The target is an SRPBCC family protein from Halobacteria. Its binding site is formed mostly by helices and neighboring loops, with many charged side chains set among hydrophobic ones.

Target sequence: MSLPGTIDTTVYRGLRDVLERQPEITTVTYEPDSIVKRSLRATVAADRVRPSTGPADPTLDVEWRFRGDEQFYRIHYADPNTGFNCGYHRDADHPDLGPVHFQYQVPDASDTHHEASSFDPTIPTEILWIALEELFERRIRELLG

The starting design is a minibinder of 69 residues: SIEYYRRRLRRLQRRFKRVGAIVLAAYLARDNGGRGDPRVIAALLAGLDAHNDVLAPVFRTLYIIRRLQ

The predicted pose of the binder on its target:
């Protein structure tokens, strides 16, 4: 499902820089390409994530859109070794949880869980820094540990 | 020691707040008529680079503190 709003290529350059600075991340590409730039995809080194789940490298997908002064985003981690996935989403999909929610699917489960969340900052690169720290240092460890 | 990294974190957080204000001002300049001006766009990109240059050691320092706890 596409996020509301339009792409900001200046912001995507900043978001790409955030991803490239993460010790867990090996490569960052635009999807579908560097012209259309609908999202960023990062390859996460499997041996740099704790707990480690296997040989295949997980992915981290980042999508960001803007409508006026309002922003919408998806920051989503997927582990192909176990089917585990989780992420922070600011979209219209779960209005009862507020504008931001955290969602996750534990290994080999068919169910996706959702919980309310929030980020205090408004600068996209700062939000991404906080979200990545929450993912790699807390959420993944808690849900896979 | 963990107290060294906690003091470093506080210094970095003050710097990060200052740079964050610069980035916000750059966004406002772009959004208030600067979208077609390459110098305004370059200033925003430079601000984002500077912001990431502060945020990277902030989060590296947080990582170290968590390992020492």
């Amino acid at each position: 499902m596409s996020l509301p709003g339009t792409i900001d290529t200046t912001v995507y350059r900043g978001l790409r820089d955030v991803l490239e600075r993460q010790p867990e991340i090996t490569t960052v590409t635009y999807e579908p390409d560097s012209i259309v730039k609908r999202s960023l995809r990062a390859t996460v080194a499997a041996d740099r994530v704790r707990p480690s789940t296997g040989p295949a490298d997980p992915t981290l997908d980042v999508e960001w859109r803007f409508r006026g002064d309002e922003q919408f985003y998806r920051i989503h981690y997927a582990d192909p070794n176990t089917g585990f996935n989780c992420g922070y989403h600011r979209d219209a999909d779960h209005p009862d949880l507020g504008p931001v929610h955290f969602q996750y699917q534990v290994p080999d489960a068919s169910d996706t869980h959702h919980e309310a969340s929030s980020f205090d900052p408004t600068i996209p690169t700062e939000i991404l820094w906080i979200a990545l720290e929450e993912l790699f240092e807390r959420r993944i460890r808690e849900l896979l540990g | 020691s963990i107290e060294y990294y906690r003091r470093r974190l506080r210094r970095l957080q003050r710097r990060f707040k200052r740079v964050g204000a610069i980035v916000l001002a750059a966004y406002l300049a772009r959004d208030n008529g600067g979208r077609g001006d390459p110098r305004v766009i370059a200033a925003l990109l430079a601000g984002l680079d500077a912001h990431n240059d502060v945020l990277a050691p902030v989060f590296r320092t947080l990582y170290i503190i968590r390992r020492l706890q």

All structures and binding effects described here come from computation, and none has been measured. Each mutant is compared with the parent sequence, meaning the best design up to that point.

## Mutant 1: F59M

Where does F59M, in binder helix 2, land relative to the parent sequence? Far below it in predicted binding.

F59 rests against target W129, I130 and E133. Methionine is also hydrophobic, but this mutant cannot be placed on the target with confidence. A flexible chain may be a poor substitute for the rigid ring here. F59 stays.

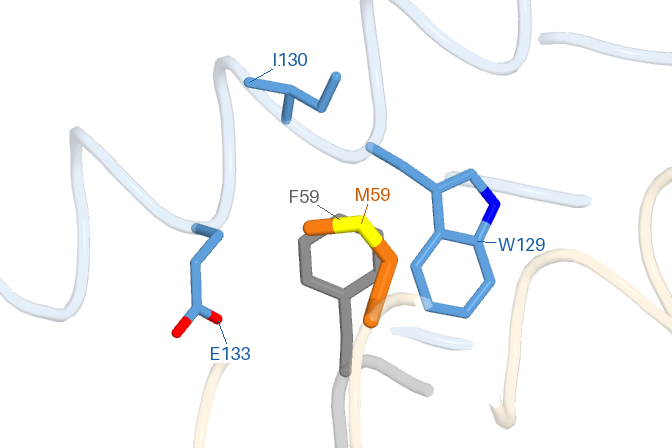
F59M beside target W129, I130 and E133, with the old side chain in gray, the new one in orange and target residues in blue. The close-ups each come from a single predicted structure, whose polar contacts are dashed; only those that persist from model to model count as bonds in the text.

## Mutant 2: H51N

Is H51N, in helix 2, positive, negative or null for affinity? Strongly negative, according to the prediction.

The binder's H51 lies against target I123 and E126. Asparagine remains polar but is smaller and has no ring, so it may cover that surface less well. No reliable binding arrangement emerges, and the mutation is dropped.

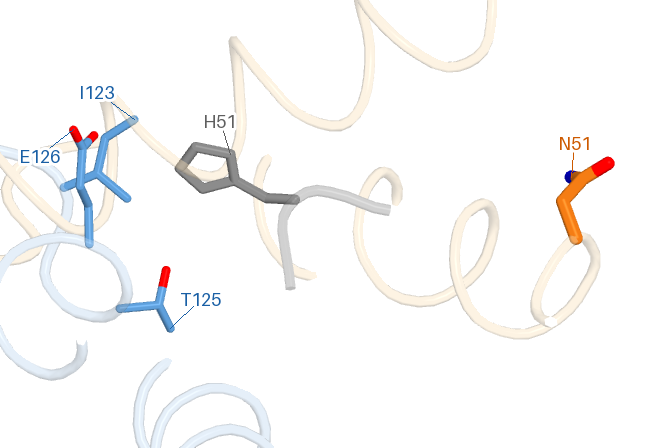
H51N overlaid on the parent's pose, with target I123, T125 and E126.

## Mutant 3: F16R

Does the F16R mutant, altered in helix 1, lose affinity for the target? Yes, a large loss is predicted.

F16 touches target E126. Arginine could in principle pair with that glutamate, yet the mutant's position on the target is uncertain, leaving no contacts to explain the loss. The parent sequence is unchanged.

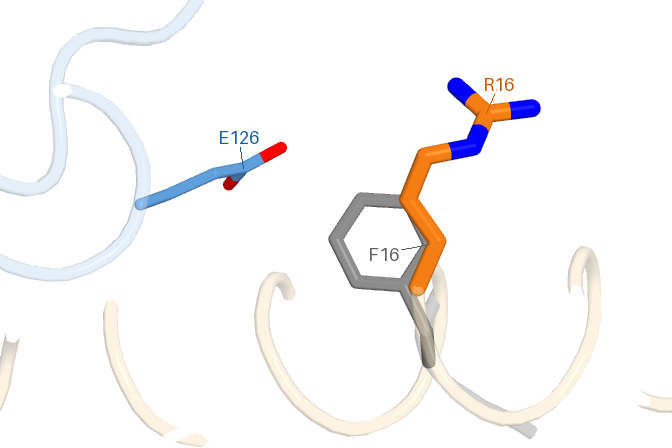
F16R superimposed on the parent's pose, next to target E126.

## Mutant 4: A56L

Does A56L, in helix 2, make the binder stickier? No, it is predicted to be much less sticky.

The methyl group of A56 sits against target W129. With leucine there, no dependable complex is obtained. A plausible reading is that the helix approaches the tryptophan too closely to admit a larger side chain, so alanine stays.

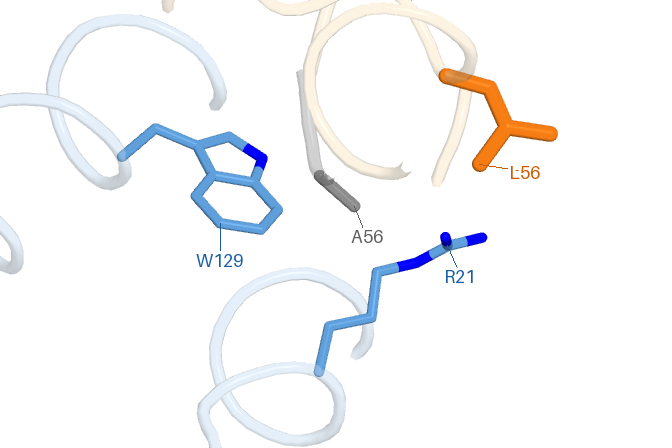
A56L laid onto the parent's pose, with target R21 and W129.

## Mutant 5: F59A

Does F59A make the binder bind better? No, predicted binding is far worse.

Alanine removes the ring that meets target W129, I130 and E133, and the binder no longer has a well-defined placement. A methyl group probably leaves too much of this patch uncovered. The mutation is set aside.

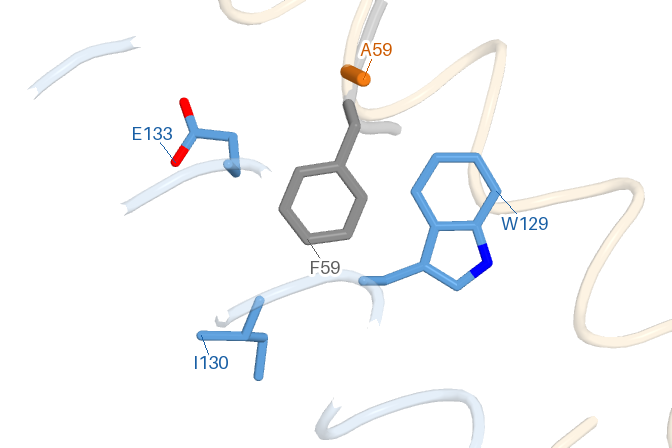
F59A overlaid on the parent's pose, with target W129, I130 and E133.

## Mutant 6: A56F

What is the impact of A56F on binding strength? Computed binding strength decreases sharply.

An aromatic ring might seem a natural partner for target W129, but exchanging the small A56 for one leaves the complex unresolved. Leucine and phenylalanine fare alike, supporting the inference that space is limited. The starting design remains the parent sequence.

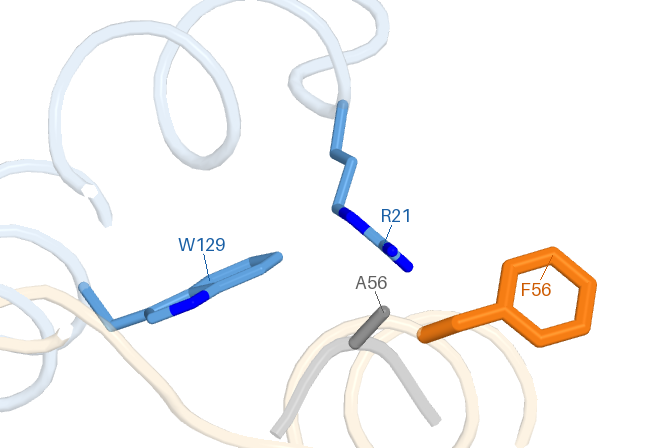
A56F superimposed on the parent's pose, with target R21 and W129.

## Mutant 7: R30Y

Where does R30Y, in helix 1, land relative to the parent sequence? Far above it in predicted binding.

R30 forms a salt bridge with target D8. Tyrosine replaces this with a hydrogen bond and also lies against D8 and T10, offering both a polar tip and a broad surface.

Other contacts shift. Binder Y27 leaves target V11 for T122, I123 and P124, while binder H51 loses I123 and binder N52 loses its hydrogen bond to the target's G14 backbone. The gain may reflect this reseating as well as the new ring. R30Y is carried forward.

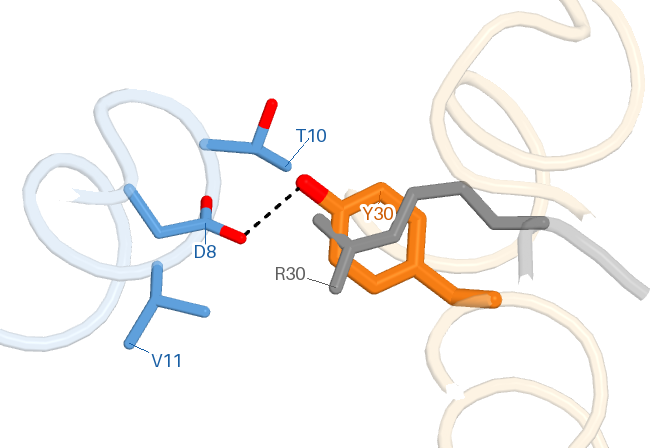
R30Y with target D8, T10 and V11.

## Mutant 8: Y63R

Is Y63R, in helix 2, positive, negative or null for affinity? Positive, as modelled.

Y63 simply leans on target E137. Arginine keeps that contact and adds salt bridges with target E24, E133 and E137. Its long, positively charged side chain appears well matched to this cluster of glutamates. The parent sequence becomes R30Y/Y63R.

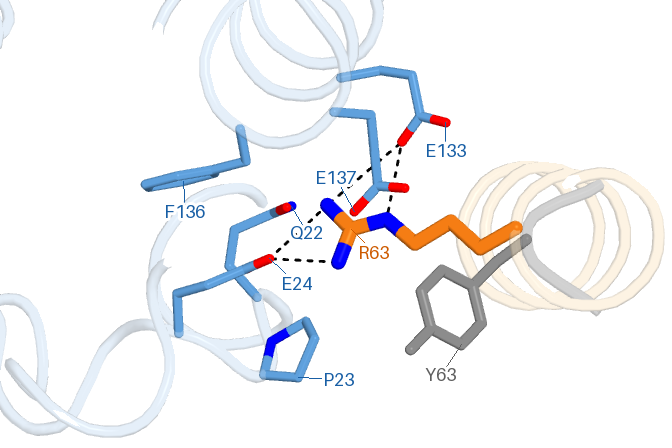
Y63R with target Q22, P23, E24, E133, F136 and E137.

## Mutant 9: N52Y

Does the N52Y mutant, altered in helix 2, lose affinity? No, predicted affinity is about the same.

N52 hydrogen-bonds to target D17 and W129 and touches R21. Tyrosine instead bonds to the target's G14 backbone and spreads across D17, V18, R21, T125 and W129, while binder F16 loses contact with target E126. The gains and losses seem to cancel, and N52 is retained.

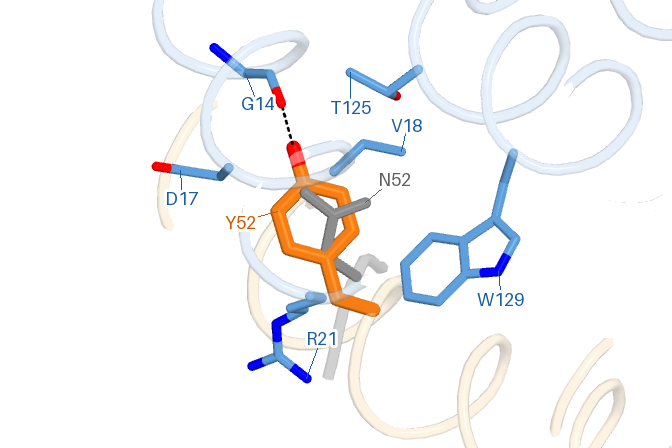
N52Y among target G14, D17, V18, R21, T125 and W129.

## Mutant 10: R67H

Does R67H, near the end of helix 2, make the binder stickier? No, it is expected to be about equally sticky.

R67 forms a salt bridge with target E137 but also sits near the positive charge of target R141. Histidine hydrogen-bonds to E137 without that like-charge encounter. Giving up both an attraction and a repulsion may leave little net change. R67 stays.

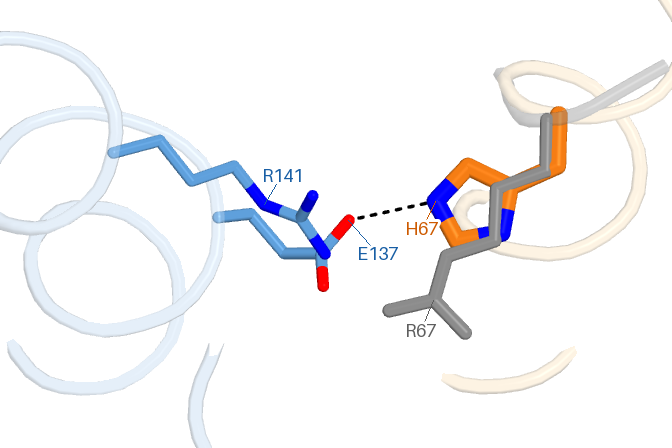
R67H with target E137 and R141.

## Mutant 11: F59N

Does F59N improve binding to the target? No, the mutant is predicted to bind far worse.

In the parent sequence, F59 still covers target W129, I130 and E133. With asparagine, no trustworthy placement is found. A short polar amide probably suits the nonpolar surfaces of tryptophan and isoleucine poorly. The mutation is dropped.

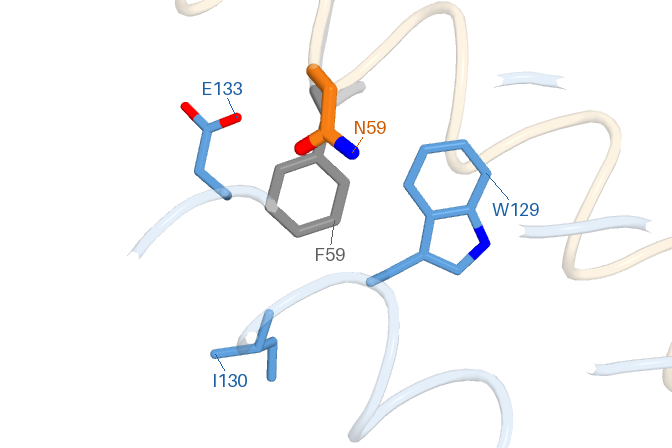
F59N laid onto the parent's pose, with target W129, I130 and E133.

## Mutant 12: F59V

How does F59V affect binding strength? Predicted binding strength is essentially unaffected.

Valine loses the ring's contact with target I130 but still meets W129 and E133. A compact, branched hydrophobic group may supply packing that tiny alanine, flexible methionine and polar asparagine do not. However, the alanine and methionine mutants come from a different parent, so R30Y/Y63R may also contribute to this tolerance. F59 is kept.

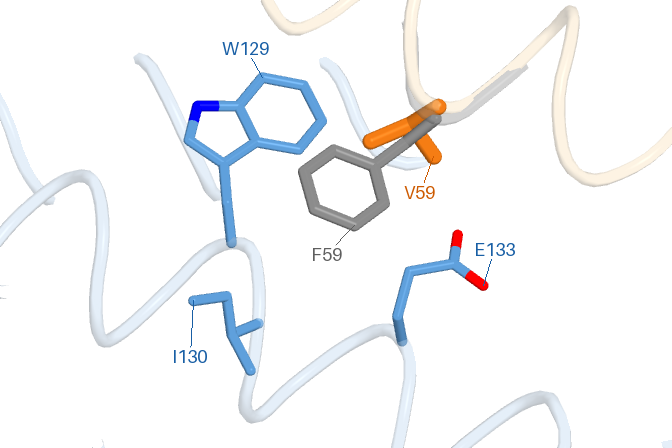
F59V with target W129, I130 and E133.

## Mutant 13: F16R

Where does F16R land relative to the R30Y/Y63R parent sequence? Above it in predicted binding.

Where F16 only touches target E126, R16 forms a salt bridge with it. Along helix 1, binder L24 gains contact with target T122, and binder Y27 loses I123.

The same mutation is predicted to be very damaging in the starting design. Perhaps the intervening mutations hold the binder in a position where the charge pair can pay off. F16R joins the parent sequence.

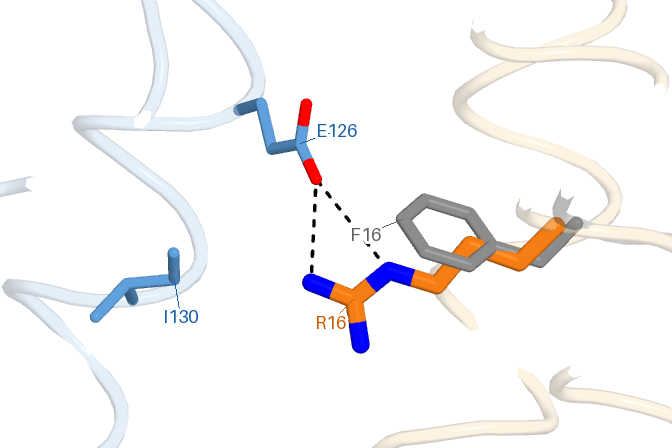
F16R with target E126 and I130.

## Mutant 14: Y30F

Is Y30F, in helix 1, positive, negative or null for affinity? Null, according to the prediction.

Removing the hydroxyl costs the hydrogen bond to target D8. The ring still meets D8 and T10 and now reaches V11, while binder L44 gains contact with T10. This suggests that the ring matters more than the hydrogen bond, or that the added packing compensates. Y30 remains.

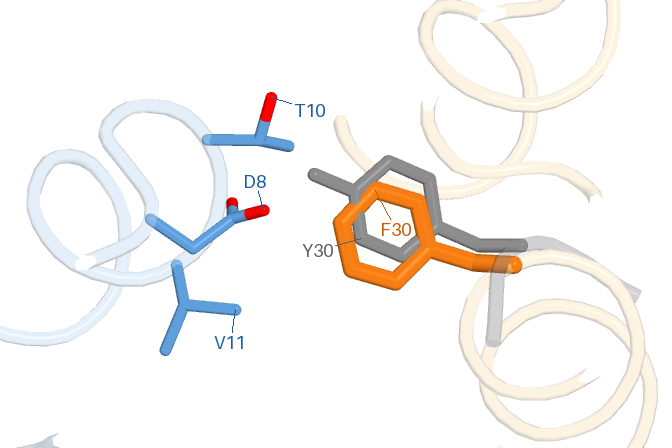
Y30F with target D8, T10 and V11.

## Mutant 15: R35Q

Does the R35Q mutant, altered in the binder's loop, lose affinity? No, computed affinity is preserved.

R35 forms a salt bridge with target D8, which glutamine only grazes. Meanwhile, binder Y27 regains target I123. The salt bridge may be worth little, as is common for charge pairs on flexible loops, or the regained contact may offset its loss. R35 stays.

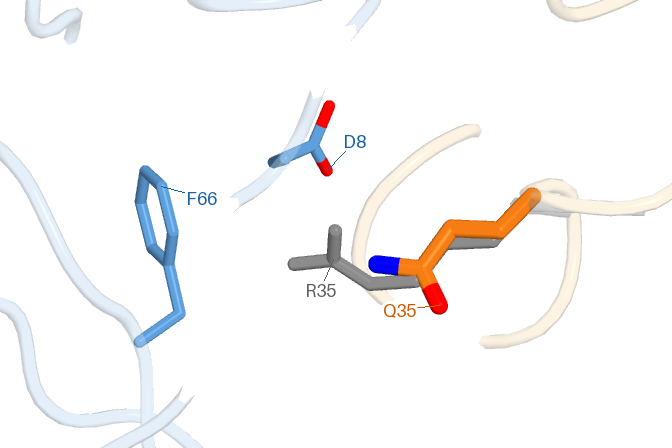
R35Q with target D8 and F66.

## Mutant 16: D31H

Does D31H, in helix 1, make the binder stickier? No, the two are predicted to be about equally sticky.

D31 makes only glancing contact with target G68 and D69. Histidine settles against target F66, but this apparently peripheral contact brings no clear benefit. The mutation is not carried forward.

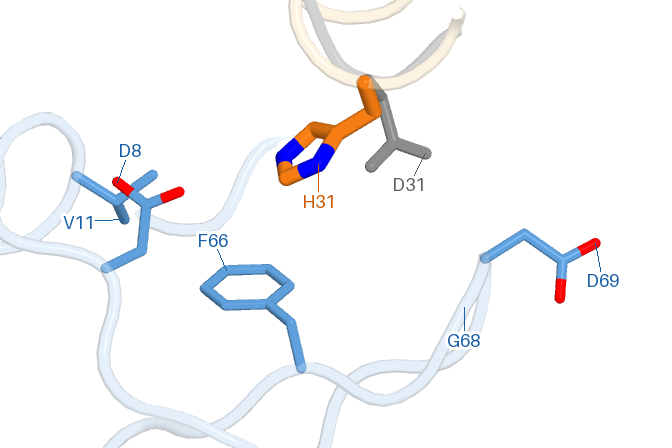
D31H with target D8, V11, F66, G68 and D69.

## What the target favors

The best design overall is F16R/R30Y/Y63R, which is predicted to bind far better than the starting design and has a confidently modelled interface.

Its sequence: SIEYYRRRLRRLQRRRKRVGAIVLAAYLAYDNGGRGDPRVIAALLAGLDAHNDVLAPVFRTLRIIRRLQ

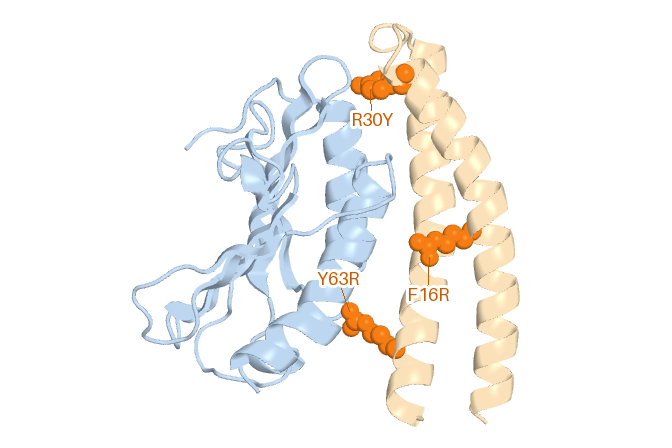
The whole final complex, with the target in pale blue, the binder in pale orange and the F16R/R30Y/Y63R side chains as orange spheres.

The predictions favor a close fit between binder helix 2 and the target surface around W129. Position 59 does well with phenylalanine, and valine is tolerated alongside R30Y/Y63R. Position 56 favors the small alanine, and position 51 favors histidine over asparagine near target E126.

Around this core, they favor an aromatic ring at binder position 30, against target D8 and T10, and arginine at 63, facing target E24, E133 and E137. Arginine at 16 pairs usefully with target E126 once R30Y/Y63R is present, although it is harmful in the starting design. Binder positions 31, 35, 52 and 67 accept the substitutions tried with little predicted change, so extra contacts alone do not ensure a gain.

The choices to avoid, on these predictions, are bulky side chains at 56, asparagine at 51, and alanine, methionine or asparagine at 59.